# Shaping a nanobody against a virion protein

The target, a virion protein or one domain of it: MVELGYFSKTWVVDVTAASDVFANPGNGQTFMLRADRKIHIARSVDNNAEATTGDCLLLADEPASFAMEVGGSIAFILADGETDGKIFITQVN

The starting binder, a nanobody of 118 residues: QVQLVESGGGLVQAGGSLRLSCVVSGSTIDNYNIGWYRQAPGKQRELVAAIYVLGAINYVDSVKGRFTISKDNAKKTVYLQMNSLKPEDTADYFCNLNSLIGRRLNVWGQGTQVTVSS

Structure prediction before any mutation:
Amino acid sequence: MVELGYFSKTWVVDVTAASDVFANPGNGQTFMLRADRKIHIARSVDNNAEATTGDCLLLADEPASFAMEVGGSIAFILADGETDGKIFITQVN
Amino acid sequence: QVQLVESGGGLVQAGGSLRLSCVVSGSTIDNYNIGWYRQAPGKQRELVAAIYVLGAINYVDSVKGRFTISKDNAKKTVYLQMNSLKPEDTADYFCNLNSLIGRRLNVWGQGTQVTVSS
Repeated sequence: MVELGYFSKTWVVDVTAASDVFANPGNGQTFMLRADRKIHIARSVDNNAEATTGDCLLLADEPASFAMEVGGSIAFILADGETDGKIFITQVN
Repeated sequence: QVQLVESGGGLVQAGGSLRLSCVVSGSTIDNYNIGWYRQAPGKQRELVAAIYVLGAINYVDSVKGRFTISKDNAKKTVYLQMNSLKPEDTADYFCNLNSLIGRRLNVWGQGTQVTVSS
């Protein structure tokens, strides 16, 4: 992308050693995620995403873009050895 | 404690109409993805219609143009207007509130039966 997209809204979500989820809030299909801890993430086409420590690793403060289907979700869980932290999810239009 | 109570189901002839209601207690509904799902005997529960937090509305293809989802935030009520009903619409219909964030809740109602006779 030559220009930045529109940033509609950012959600701030707790991340812990238990898998948790962020559901697609609307028509937006592209999101940008940053965590202040090392985490694992997994996506699902429905609202039942589950993350395990075998899933994709995202390093602390390393932004990632991802797509969600309408009705989909992304799950997240702390990597081993991490303390509770925050995830910042921004809808990019 | 969030509770959902569906009403408005019943027996109707093909081509007829029903309006389902889902009254929510114990929470506002503004910050939930909201949906109507249905489950026919022997089948998996499927999404019928959804209103997302940001206002987008989605329908399964088989009901587009016939069903309309709406909500009234002040009354904490979700509606499904079902027109031009067909026998294949026969199912239990469930209201759902799904939290955007957290393990919190995916809250379901008890369901209301819709039976469409030919």

Residues are numbered sequentially along each chain, without an antibody numbering scheme. The site centres on target residues S19 to N27, where a strand runs into a loop and offers backbone hydrogen bonds. The binder's CDR3 loop lies along that strand and reaches target W11, V13 and N47. CDR2 rests against target P25, G26 and V70, while CDR1 bonds to the backbone of target N24.

All structures and binding outcomes here are computed predictions, and none is measured.

## CDR3 along the target strand, with CDR2 beside it

Q: Hypothetically, would R103H make this binder worse at binding the target or better?

A: Worse, by prediction. In CDR3, R103 hydrogen-bonds to the backbone of target S19, lies against D20 and bonds to it through its own backbone. With histidine, no reliable complex emerges. The shorter, mostly neutral side chain may be a poorer partner for this acidic spot.

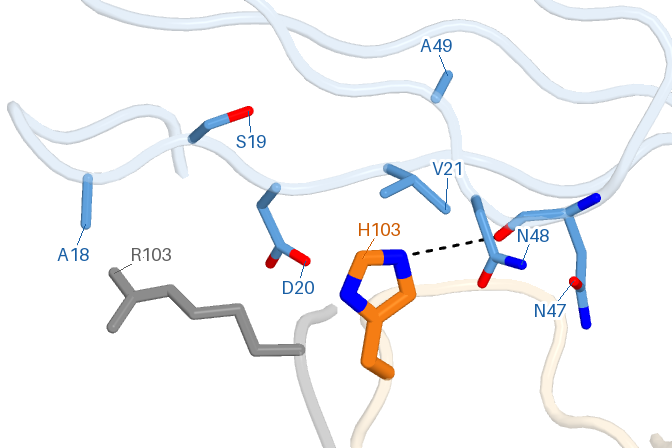
R103H near target S19, D20 and V21, with the old side chain gray, the new one orange and target residues blue. Only one of the repeated predictions is pictured each time, with dashes for its possible hydrogen bonds; the discussion ignores those that don't recur across predictions.

Q: Will the target be bound less tightly after N106G?

A: No, about equally tightly, according to the prediction. N106 in CDR3 only grazes target N47, and glycine makes no lasting contact, so little seems to be lost. The starting sequence remains the best design so far.

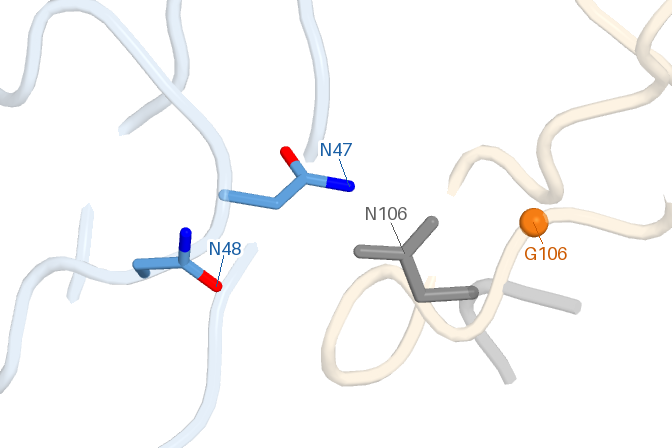
N106G beside target N47 and N48.

Q: What is the predicted outcome of A56G, G102A and R103G on complex formation?

A: Complex formation is predicted to be disfavoured. Beforehand, A56 in CDR2 touches target G26 and N27, binder G102 pairs backbone to backbone with target V21, and binder R103 holds target S19 and D20. The variant cannot be placed with confidence, and no single replacement can be blamed.

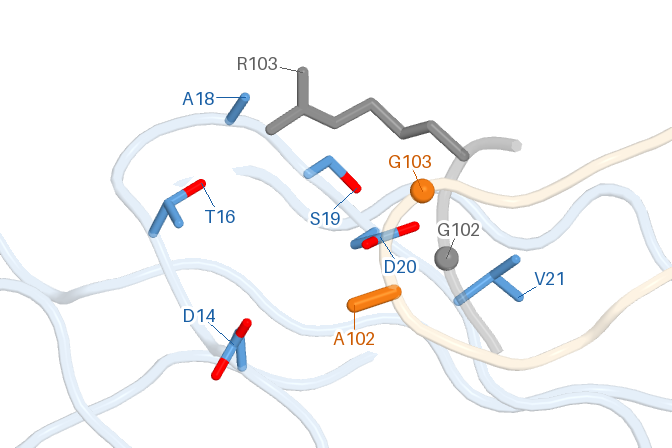
R103G and G102A laid onto the earlier design's pose, near target S19, D20 and V21.

Q: How does the variant with Y52D, A56G and G102L fare against the best design so far?

A: It is predicted to fare worse. The ring of Y52 in CDR2 covers target P25, G26, V70 and G71, and aspartate would bring a charge to that largely nonpolar patch. Leucine also adds bulk where the binder meets target V21. Either could matter, as could trimming A56, but the variant's position is too uncertain to tell.

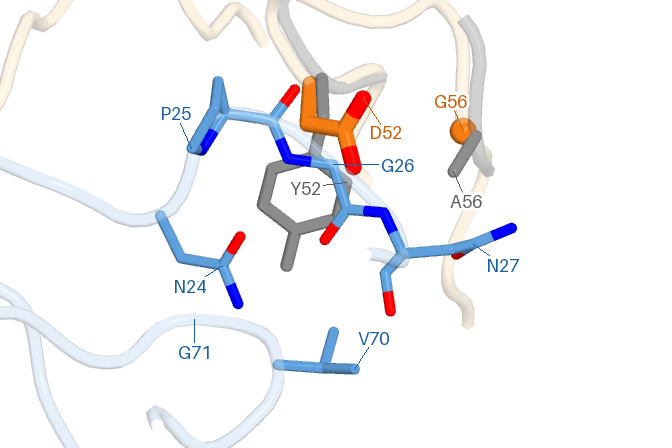
Y52D and A56G laid onto the earlier design's pose, near target P25, G26, N27 and V70.

## Around target W11, A23 and N47

Q: Would L100Y make this binder worse or better at binding the target?

A: Better, as modelled. L100 in CDR3 nestles against target W11, A23 and P25 and shares a backbone hydrogen bond with A23. Tyrosine keeps all this, reaches target F22 and hydrogen-bonds to W11, so its ring and hydroxyl appear to suit this aromatic patch. Elsewhere, binder N96 and N106 gain hydrogen bonds to target N47, and binder R103 to target N48. L100Y is carried forward.

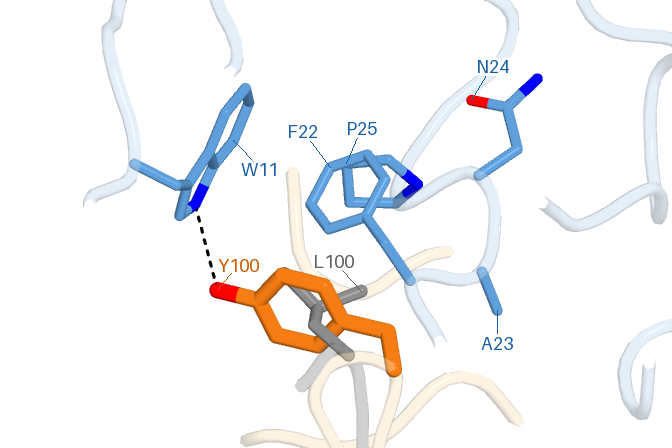
L100Y among target W11, F22, A23 and P25.

Q: Will the target be held less tightly after N98E?

A: Yes, much less tightly, the prediction says. N98 in CDR3 sits against target N47, and the glutamate variant finds no dependable binding position. A negative charge may be unwelcome here, close to backbone carbonyls and the strand bearing target D20.

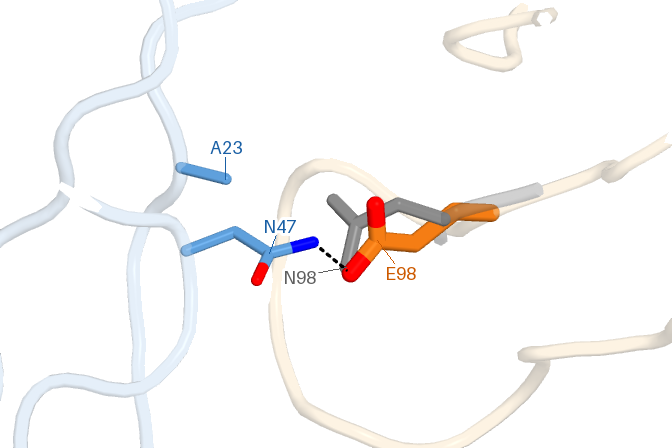
N98E near target A23 and N47.

Q: How are A56L, N58S and Y100R predicted to affect complex formation?

A: It is predicted to be strongly disfavoured. The replacements enlarge binder A56 beside target G26 and N27, shorten binder N58 at target V70, and swap the ring against target W11 and F22 for a charged chain. Crowding or misplaced charge is plausible, but there is no trustworthy structure to separate them.

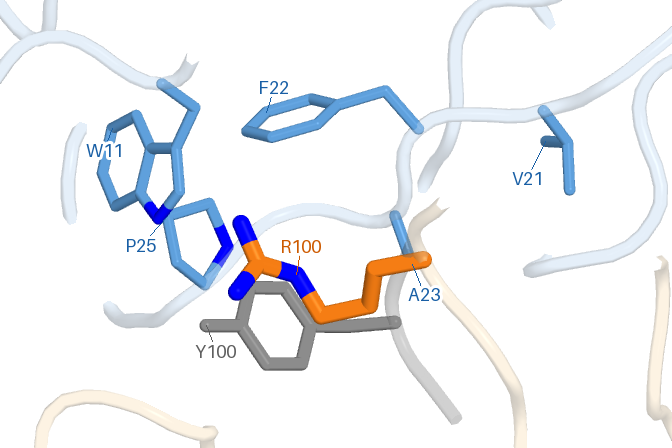
Y100R near target W11, F22 and P25.

Q: How does G102L alone fare compared with the best design so far?

A: It is expected to fare far worse. Binder G102 makes a backbone hydrogen bond with target V21, and with leucine no convincing complex forms. Glycine's small size and flexible backbone probably let CDR3 lie this close to the strand.

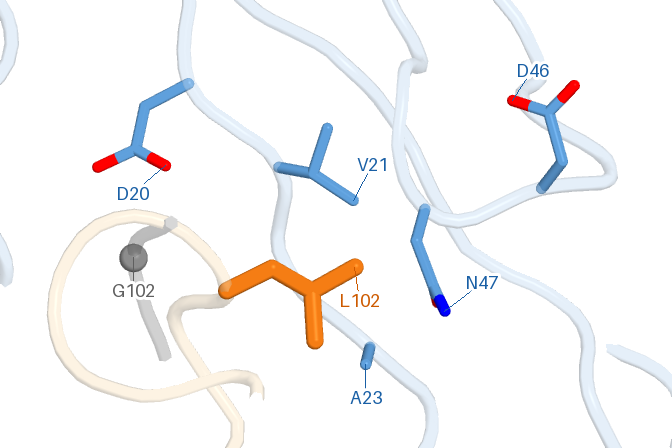
G102L near target D20, V21 and N47.

## CDR2 on the P25 loop

Q: Hypothetically, would L54F weaken or strengthen binding?

A: It is predicted to weaken it greatly. Binder L54 leans on target W11 and P25 and bonds to the P25 backbone. Phenylalanine is also hydrophobic, yet the variant has no well-defined placement, suggesting that a larger, rigid ring does not fit.

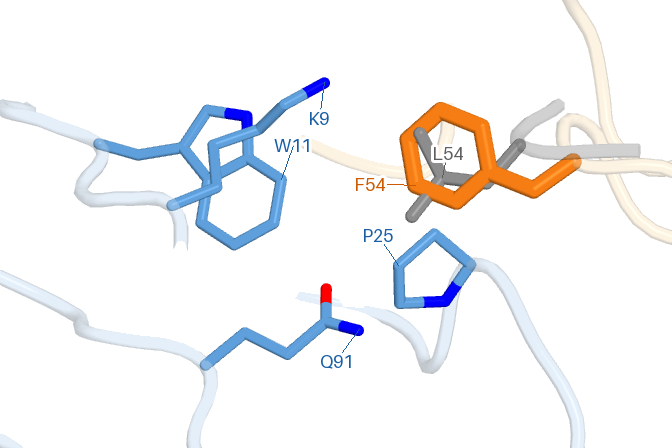
L54F near target W11, P25 and Q91.

Q: Will the target be bound less tightly after Y52F?

A: No, it is predicted to be bound far more tightly. Binder Y52 at this stage touches target P25, G26 and V70. Phenylalanine keeps these and adds G71, a small difference for so large a gain. Removing the hydroxyl may spare the cost of burying a polar group on a nonpolar surface. Y52F joins L100Y in the best design so far.

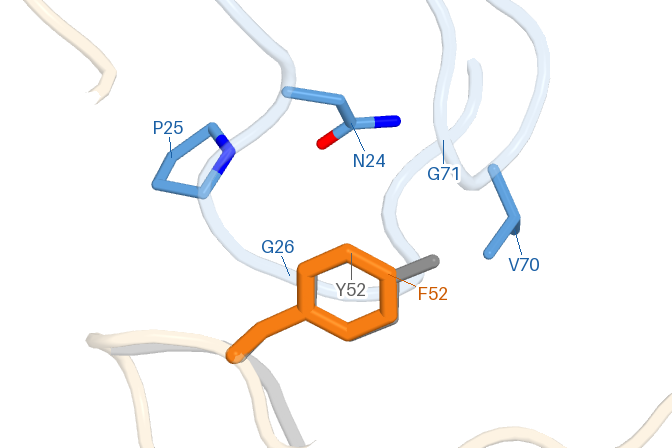
Y52F beside target P25, G26, V70 and G71.

## The CDR loops across the site

Q: What do A56G, N98R and Y100V together do to complex formation?

A: Complex formation is predicted to be favoured. Where binder N98 simply touches target N47, arginine also reaches A23 and hydrogen-bonds to N48 and the N47 backbone. Binder V100 loses tyrosine's hydrogen bond to target W11, but stays against W11, F22 and P25 and keeps the backbone bond to A23. Binder G56 gives up alanine's contacts with target G26 and N27.

The neighbours adjust too. Binder F52 trades target G71 for N27, and binder L54 gains target G26 and Q29. Binder V53 loses its packing against target P25, and binder R103 its backbone bond to target D20. The arginine's new bonds are a plausible source of the gain, but the trial does not isolate them. All three replacements are carried forward.

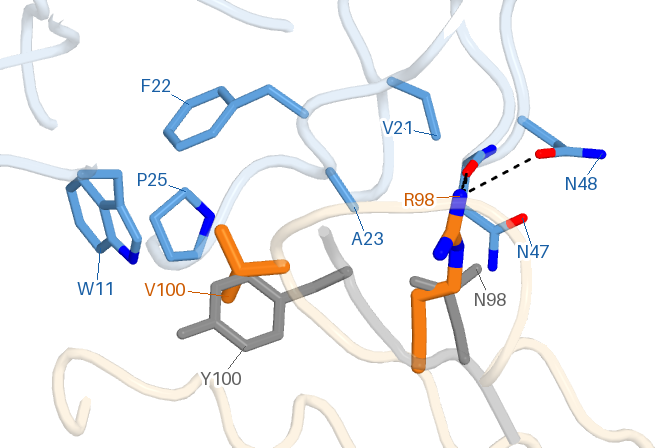
Y100V and N98R with target W11, F22, A23, N47 and N48.

Q: Briefly, how does the variant with L54V, R98K and V100N compare with the best design so far?

A: It fares far worse in the prediction. At binder position 54, valine keeps target W11 and P25 but falls short of G26, Q29, F31 and Q91. Lysine at 98 keeps the positive charge but loses the hydrogen bonds to target N47 and N48. Polar asparagine at 100 lets go of target W11 and F22. Each loss may contribute.

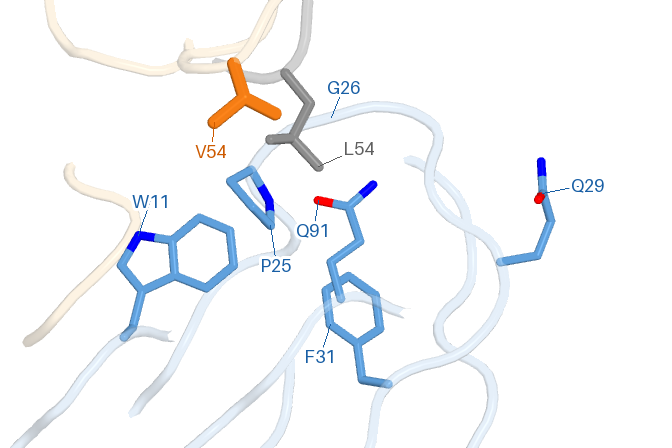
L54V with target W11, P25, Q29, F31 and Q91.

Q: Would N58G, G102H and N106D make binding worse or better?

A: Much worse, as computed. Glycine at binder position 58 loses target V70 and only brushes N27. Histidine at 102 loses the backbone bond to target V21, while aspartate at 106 still bonds to target N47. The binder's framework residue L47 also leaves target V70, and binder N96 and R98 lose hydrogen bonds to target N47, which suggests a wider loosening.

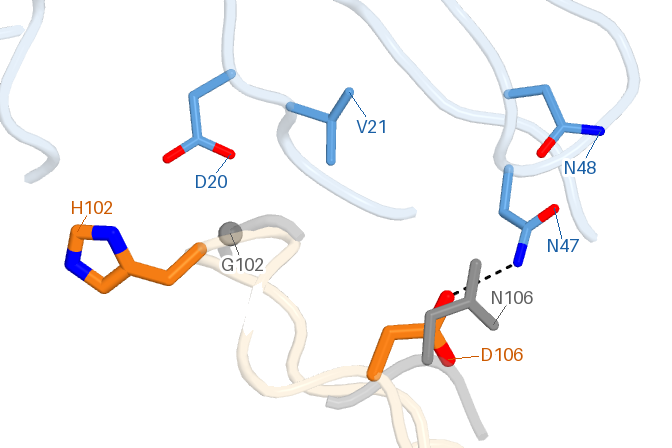
G102H and N106D near target D20, V21, N47 and N48.

Q: Will the target be bound less tightly after F52Y?

A: Yes, less tightly, by prediction. Tyrosine still covers target P25, G26 and V70 but loses N27, and binder L47 comes away from target V70. This agrees with the earlier comparison at this position and again points to the hydroxyl as a liability.

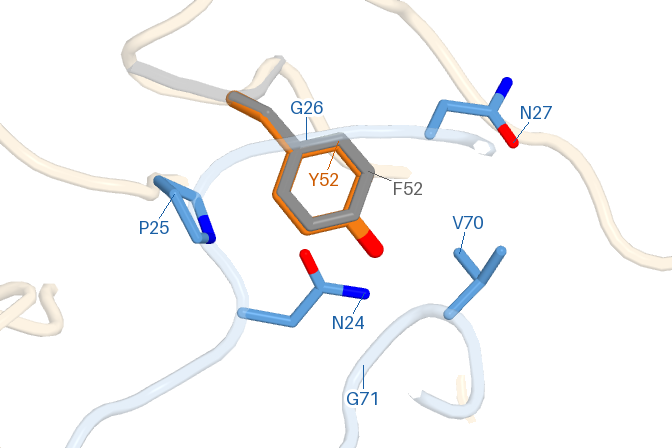
F52Y beside target P25, G26, N27 and V70.

Q: What outcome is predicted for complex formation with N33D, N96D and G102S?

A: It is predicted to be strongly disfavoured. In CDR1, D33 loses the hydrogen bond to the target N24 backbone, and in CDR3, D96 loses the one to target N47, perhaps because aspartate lacks asparagine's donor group. Binder S102 bonds to target D20 in place of the V21 backbone. Contacts also shift elsewhere: binder N31 gains a bond to target W11, for example, while binder I57 loses one to target N27. The gains apparently fail to offset the losses.

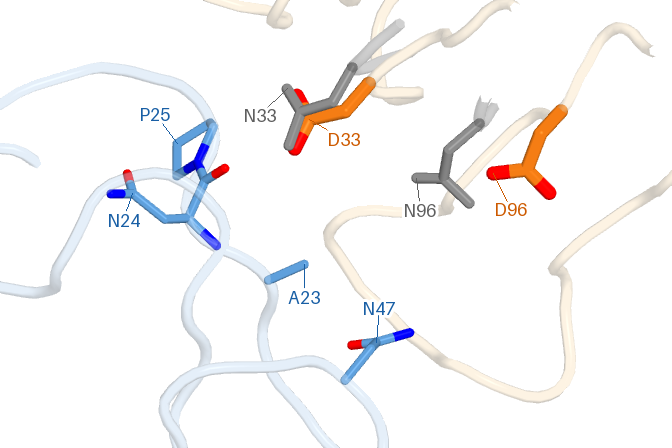
N33D and N96D near target A23, N24, P25 and N47.

Q: How does G102L fare when it is made in the present best design so far?

A: It is again predicted to fare far worse. Binder G102 still pairs with the target V21 backbone, and the leucine variant again cannot be positioned reliably. The changes at nearby positions 98 and 100 seem to have made no room for it.

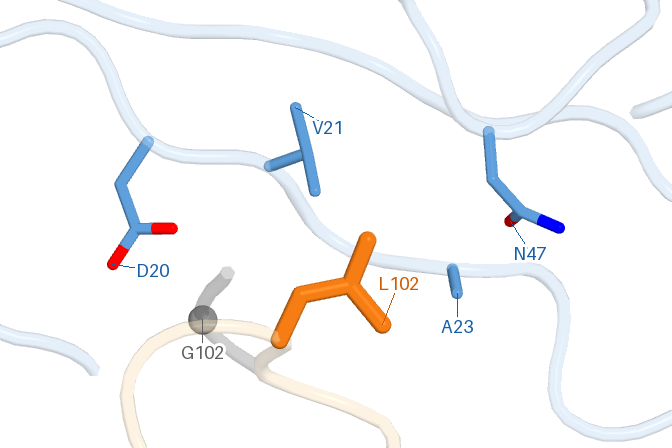
G102L near target D20, V21, A23 and N47.

## The whole interface

The best design overall carries Y52F, A56G, N98R and L100V. It is predicted to bind far better than the start, and its interface is modelled with confidence.

Its sequence: QVQLVESGGGLVQAGGSLRLSCVVSGSTIDNYNIGWYRQAPGKQRELVAAIFVLGGINYVDSVKGRFTISKDNAKKTVYLQMNSLKPEDTADYFCNLRSVIGRRLNVWGQGTQVTVSS

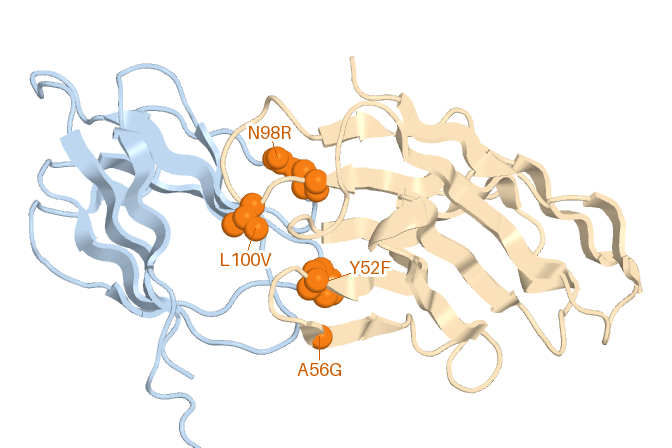
The final complex, with the target pale blue, the binder pale orange and side chains that differ from the start as orange spheres.

The predictions favour a binder that pairs with the target's backbone: V100 and G102 with target A23 and V21, and V53 and L54 with target P25. Glycine is the preferred residue at 102. Every variant that changes it does worse, though only leucine is tested alone.

Around these bonds, they favour nonpolar side chains of fitting size: phenylalanine at 52 over target P25 and V70, leucine at 54 against target W11 and F31, and tyrosine or valine at 100 against target W11 and F22. Valine is supported only alongside A56G and N98R.

On the polar side, they favour hydrogen-bond donors. In the final model, binder R98 engages target N47 and N48, while binder R103 bonds to target S19, N48 and A49 and forms a salt bridge with E50. Binder N33 bonds to target N24, and binder N96 and N106 to target N47.

Single replacements argue against a hydroxyl on the ring at 52, phenylalanine at 54, glutamate at 98, leucine at 102 and histidine at 103. Combined trials suggest, less firmly, avoiding aspartate at 33, 52 or 96, shorter side chains at 54 or 58, and arginine or asparagine at 100.